Q: The target is a DUF192 domain-containing protein from Prosthecochloris.

Target sequence: MSKTLPAFLLFLTSLFSEPHPVQCCDQKPSDEYEQWTIIASGDTLDVEVPLHEEGRSKGLMWRNKLGADEGMLFIFMNPGQLKFWMKNTFIPLDIAFINKQNIIINIEHMLRINNDSLLYSSDKPAKMALEVNAGWFKTHGVMEGDTLTILKNQGKKQN

Starting binder sequence: DLDDEDRAARYFRFYSYYDEDGNHVREAEIGGLRITLIHDPEVDITDEDREEFEEQADEAVREAAEQAPGVSEEEIRAAVDELFEELQQ

Folding the sequences together gives this model.
Amino acid sequence: MSKTLPAFLLFLTSLFSEPHPVQCCDQKPSDEYEQWTIIASGDTLDVEVPLHEEGRSKGLMWRNKLGADEGMLFIFMNPGQLKFWMKNTFIPLDIAFINKQNIIINIEHMLRINNDSLLYSSDKPAKMALEVNAGWFKTHGVMEGDTLTILKNQGKKQN
Amino acid sequence: DLDDEDRAARYFRFYSYYDEDGNHVREAEIGGLRITLIHDPEVDITDEDREEFEEQADEAVREAAEQAPGVSEEEIRAAVDELFEELQQ
């Protein structure tokens, strides 16, 4: 006998382009980054922007240092609640969650390095997240509710 | 054996929307995986549905852990549970 439609469906998909371990045809774009500029309260950040999910998932893991006015900008296709942690991350960081109008939603201080139990969450759906060295936002007078100017550089193209 | 460094996750991401058929779609992204829960909001969640969820969640966590070895089963299960928790609100 045919059963009724289930109340829900639960399933997994891979965010990587191919399940095959060998890179596909043209190239594997998984670690490509662009370099952009952010202006916050009149001060400049130089940010890496991961173009693909592999780069976003990795983030600043395993890095030994981050230049004083450098950061990483995470950009997502659609706004959503973001939760970050400091797994495999050895640089103390602050994070700003940013909406699609380039306005900082909230700032969190991620000071417990190499920690996989504390989650730092956006207070509202965020389109982006910006990681900088711990203390950078305070030192430069950048606060929740501030609007960032985000300038695309002439970024790297896929090979 | 997958390289844990290449599959580890810095973030969980949660979002929801309604599809063209009016189903509520909730998604969690972790470790290069997307876990999707789809629910017809006109269908009530019963105790039997909760039992079904537990079985599917166990299977989903096991499958996801095989694909993303840098993410613990506890972390994956928490993401799956959050999707279902939103269903009940």
């Amino acid at each position: 006998m045919s059963k009724t439609l289930p109340a829900f469906l639960l399933f997994l998909t891979s965010l990587f382009s191919e399940p095959h371990p060998v890179q596909c045809c043209d190239q594997k774009p998984s670690d490509e980054y662009e370099q952009w500029t952010i202006i916050a309260s009149g001060d400049t950040l130089d940010v890496e922007v991961p173009l693909h999910e592999e780069g976003r998932s990795k983030g600043l893991m395993w890095r030994n240092k981050l230049g004083a006015d450098e950061g990483m900008l995470f950009i997502f296709m659609n706004p959503g609640q973001l939760k970050f942690w400091m797994k495999n991350t050895f640089i103390p960081l602050d994070i700003a969650f940013i909406n699609k109008q380039n306005i900082i939603i909230n700032i969190e201080h991620m000071l417990r390095i190499n920690n996989d139990s504390l989650l730092y969450s956006s207070d509202k759906p965020a389109k982006m997240a910006l990681e900088v060295n711990a203390g950078w936002f305070k030192t430069h007078g950048v606060m929740e509710g501030d609007t960032l100017t985000i300038l695309k550089n002439q970024g790297k193209k896929q090979n | 054996d997958l390289d844990d460094e290449d599959r580890a996750a810095r973030y969980f991401r949660f979002y929801s929307y309604y599809d063209e058929d009016g189903n509520h779609v909730r998604e969690a992204e972790i470790g290069g995986l997307r876990i999707t829960l789809i629910h017809d909001p006109e269908v009530d969640i019963t105790d039997e549905d909760r039992e079904e969820f537990e079985e599917q969640a166990d299977e989903a966590v096991r499958e996801a852990a095989e694909q993303a070895p840098g993410v613990s089963e506890e972390e994956i299960r928490a993401a799956v549970d959050e999707l279902f928790e939103e269903l009940q609100q």

All structures and binding outcomes here are predicted from models of the complex, not measured.

What does G70E do in the binder?

A: Affinity is expected to stay about the same. G70, in a loop, makes a backbone hydrogen bond to target K87, whereas glutamate holds no steady target contact. That bond appears dispensable, and the starting design remains the template, the best design so far.

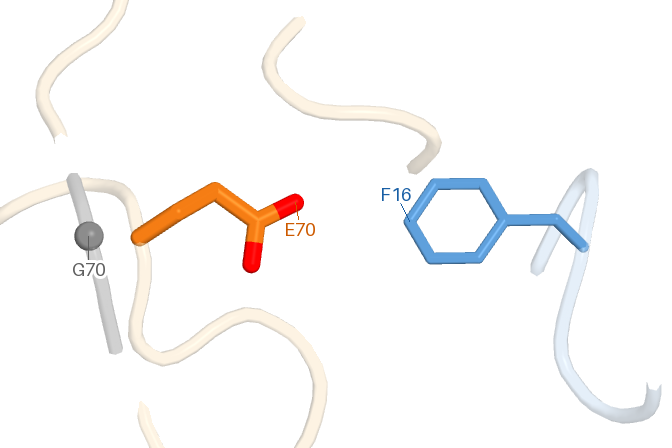
G70E near target F16, with the old binder laid onto the new pose, the old side chain gray, the new one orange and target residues blue. Dashes in these pictures mark polar contacts in a single prediction; the text counts only contacts that most of the models share.

Q: What about R34L, in the binder's third strand?

A: The predicted effect is neutral, so the template stays. Like arginine, leucine pairs its backbone with target T13 and rests against target L15. Neither interaction needs a positive charge, which may explain the tolerance.

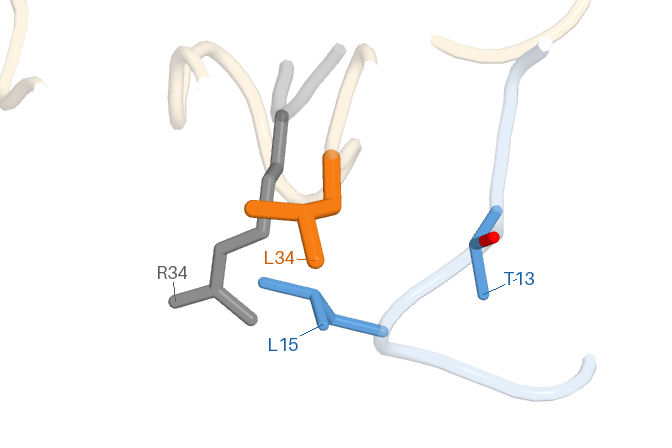
R34L with target T13 and L15.

Q: How does D44S fare?

A: It is expected to hurt and is not kept. Aspartate and serine both only graze target A7 from this loop. Elsewhere, binder F12 gains contact with target L119, and binder V80 with target L10. These contacts do not explain the decline.

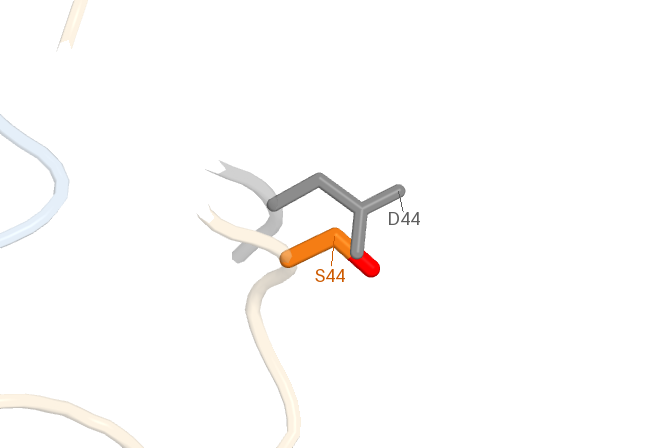
D44S, with no target residue close enough to be drawn.

Q: And F84W, in the binder's second helix?

A: This substitution is expected to enhance affinity. Both rings lie against target F8, so the partner is unchanged, but the broader tryptophan may cover that hydrophobic side chain more fully. The F84W design becomes the template.

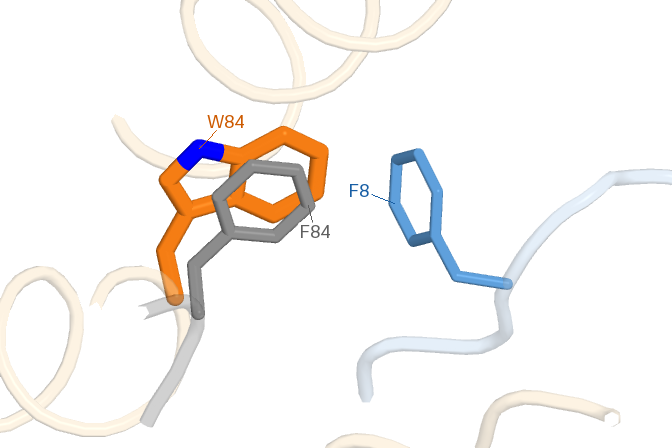
F84W with target F8.

Q: What happens with L37V, in the third strand?

A: The predicted effect is negative. Leucine touches target F8 and L10, while the shorter valine reaches only L10. Valine generally suits strands, so the likely cost is the lost packing against F8. The template keeps L37.

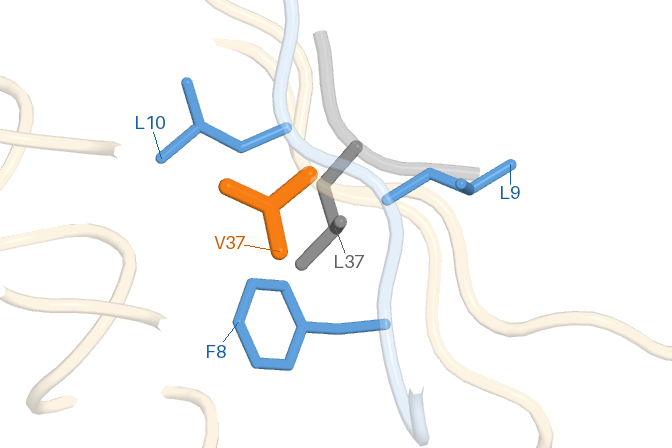
L37V with target F8, L9 and L10.

Q: What does A60K do in the first helix?

A: Little change in affinity is expected. Alanine scarcely reaches target L10 and L12, and lysine packs against both, presumably through the hydrocarbon part of its side chain. The added contact brings no clear benefit, and the template is unchanged.

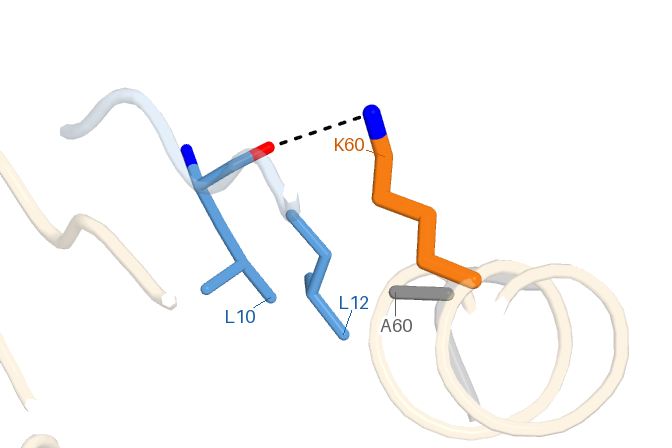
A60K with target L10 and L12.

Q: How about L33H together with L37T?

A: The pair is expected to reduce affinity and is dropped. In the third strand, H33 settles against target L12, which leucine only brushes. T37 keeps target L10 but loses F8, and binder W84 loses F8 too, although binder I35 and Q56 gain contact with L10. The echo of L37V suggests that shortening position 37 contributes, but the two substitutions are not separated.

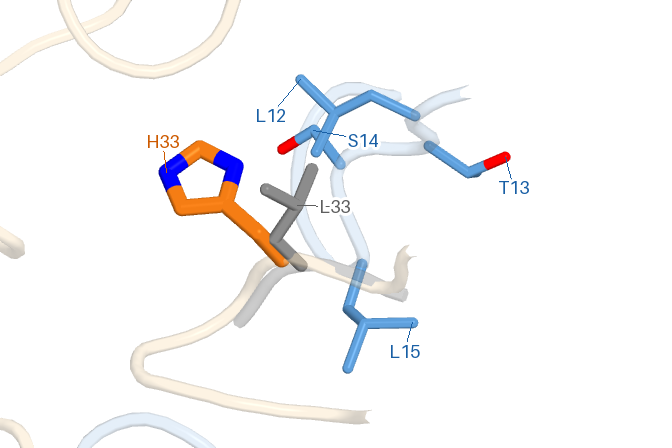
L33H with target L12, T13, S14 and L15.

Q: What comes of I38M, in the same strand?

A: Predicted affinity holds about level. Methionine preserves the backbone pairing with target L9 but gives up isoleucine's packing against target F11. The backbone may matter more here than the side chain. The template retains I38.

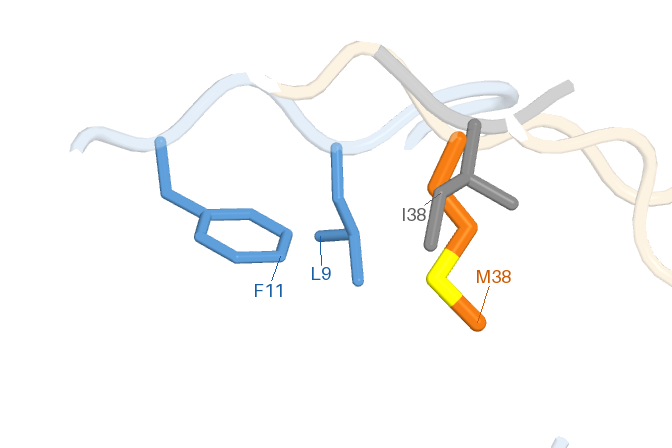
I38M with target L9 and F11.

Q: And Y15L with D40A?

A: Together they are expected to make little difference, and neither is adopted. Position 15, in the first strand, skims target P79 and G80 with either side chain, and leucine also skims N78. Loop position 40 hardly meets target A7 before or after. Both seem to have little packing to lose.

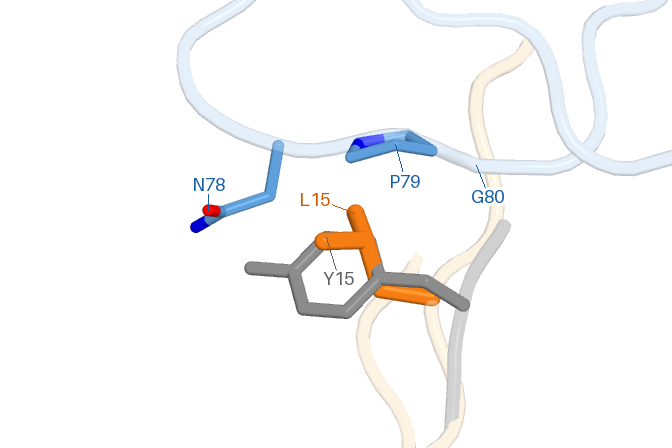
Y15L with target N78, P79 and G80.

Q: What about R34W with D40M?

A: This combination is expected to hurt. W34 keeps the backbone pairing with target T13, but trades arginine's packing on target L15 and its salt bridge to E18, seen in this template, for packing on E18 and P19. M40 gains contact with target P6 and A7, including backbone bonding to A7. Meanwhile, binder R13 loses its bond to the target N78 backbone, and binder E29 and D49 lose packing. The losses may outweigh the gains, but neither substitution can be singled out. The template stands.

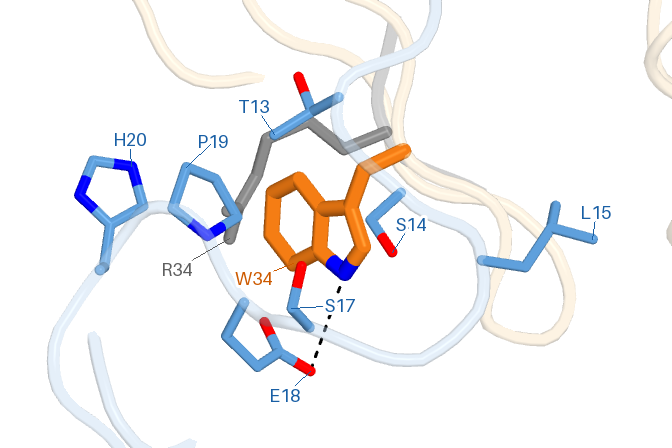
R34W with target residues including T13, L15, E18 and P19.

Q: What does R10A do, in the loop before the binder's first strand?

A: The predicted effect is roughly neutral. Arginine packs against target S57, M61 and F84, hydrogen-bonds to target T89 and the W85 backbone, and forms a salt bridge with E131. Alanine keeps only the backbone pairing with S57 and W85. That pairing may be what counts, with arginine's polar bonds perhaps just repaying the cost of removing it from water. R10 stays in the template.

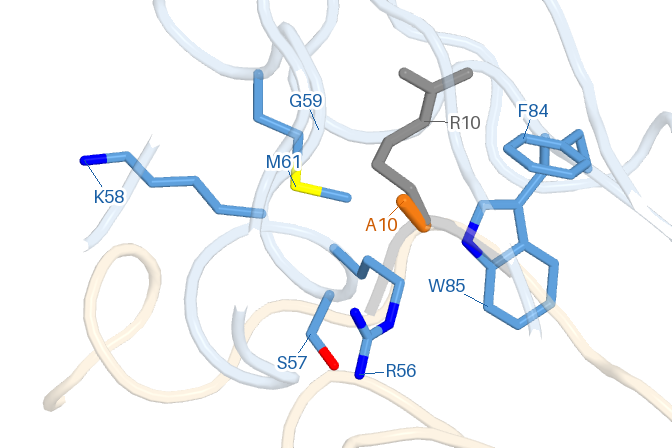
R10A with target residues including S57, M61, F84 and W85.

Q: How does A60K fare alongside E86R?

A: The pair is expected to help and becomes the new template. K60 again packs against target L10 and L12, and now also hydrogen-bonds to the L10 backbone. In the second helix, E86 has no lasting target contact, whereas the longer arginine donates a hydrogen bond to target Q81. Since A60K alone is neutral, the gain plausibly depends on E86R, either by itself or in cooperation with K60.

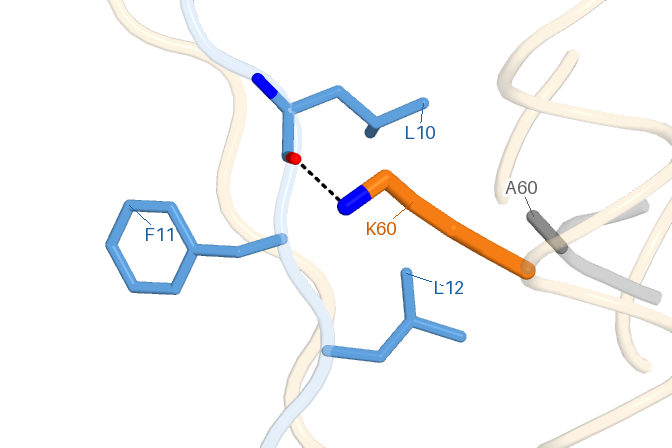
A60K with target L10, F11 and L12.

Q: What about F14L, in the first strand?

A: It is expected to reduce affinity sharply, so F14 stays. Leucine keeps the backbone pairing with target Q81 and even adds packing against Q81 and K83. However, binder R13 loses a hydrogen bond to target N78, binder Y15 loses contact with N78, and binder R10 with target T89. The aromatic ring may help hold this strand in position, though the contacts do not clearly account for so large a drop.

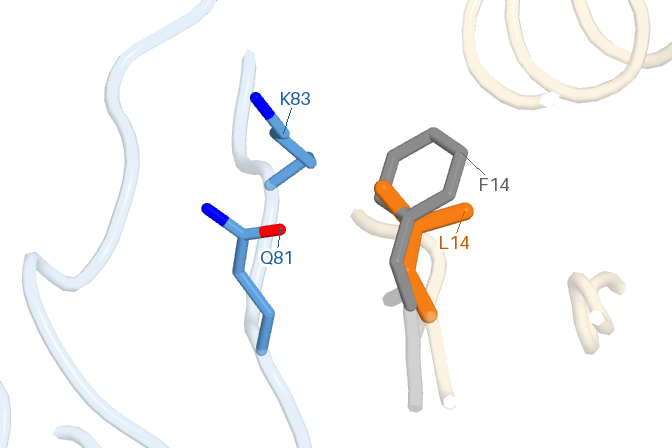
F14L with target Q81 and K83.

Q: And R34W with E82Q?

A: The predicted effect is strongly negative, and the template is unchanged. W34 keeps arginine's contacts with target T13 and L15. In the second helix, Q82 lies closer against target K83 than glutamate does, but lacks the charge to attract it. Binder R13 loses a bond to target N78, while binder H39 and D49 lose interactions with target A7. Both designs containing R34W fare worse, which casts suspicion on tryptophan there without isolating it.

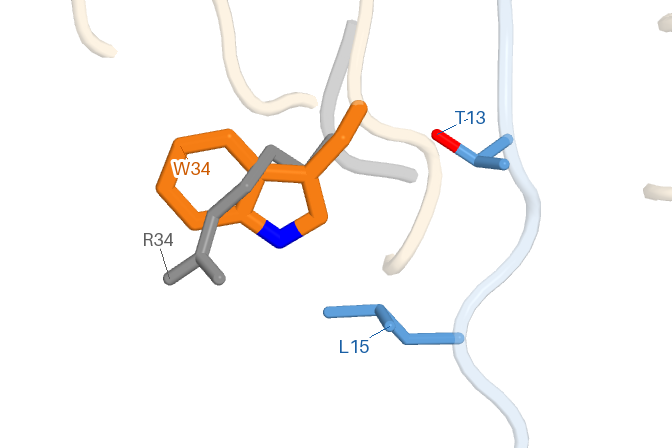
R34W with target T13 and L15.

Q: What does H39F do, in the third strand?

A: It is expected to hurt and is not carried forward. Histidine sits against target A7, whereas phenylalanine turns to target F8. Binder D49 loses both its hydrogen bond to the A7 backbone and its contact with F8. The new ring may displace useful interactions at an already occupied site.

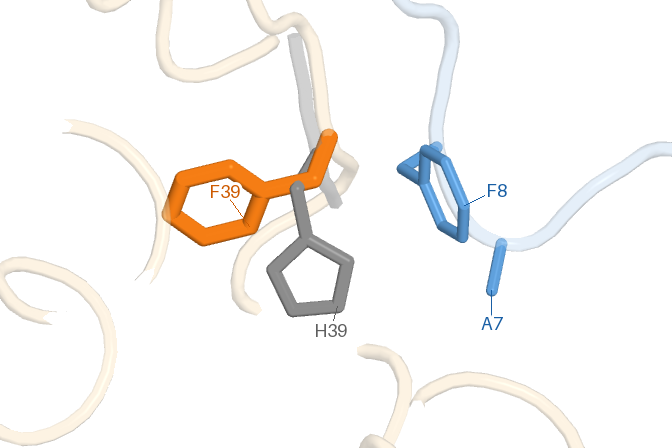
H39F with target A7 and F8.

Q: Which design is best overall?

A: The one carrying F84W, A60K and E86R. It is predicted to bind far better than the starting design, and its interface is modeled with confidence.

Final binder sequence: DLDDEDRAARYFRFYSYYDEDGNHVREAEIGGLRITLIHDPEVDITDEDREEFEEQADEKVREAAEQAPGVSEEEIRAAVDELWERLQQ

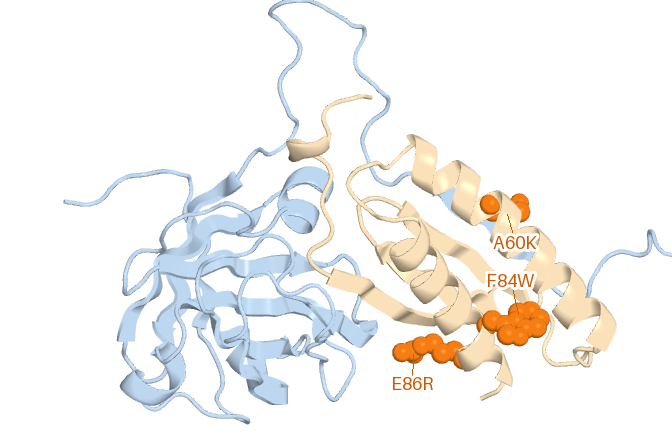
The whole final complex, with the target pale blue, the binder pale orange and the side chains that differ from the start as orange spheres.

Q: What does this target want from a binder?

A: The predictions favor backbone pairing at two sites. Binder G32, R34, T36 and I38 run along target L15, T13, F11 and L9, while binder R10, F12 and F14 pair with target W85, K83 and Q81. Some side chains along these stretches can vary, since R34L, I38M and R10A are each tolerated.

Around target F8 and L10, the models favor hydrophobic cover from a large aromatic at binder position 84 and a leucine at 37. They also favor long hydrogen-bond donors in combination, with binder K60 reaching the target L10 backbone and binder R86 reaching target Q81.

In the binder, the predictions argue for keeping F14, H39 and D44, and against shortening L37. Tryptophan at 34 is suspect, though it appears only alongside other substitutions. Added contact is not enough in itself, as several designs gain packing yet are expected to bind more weakly.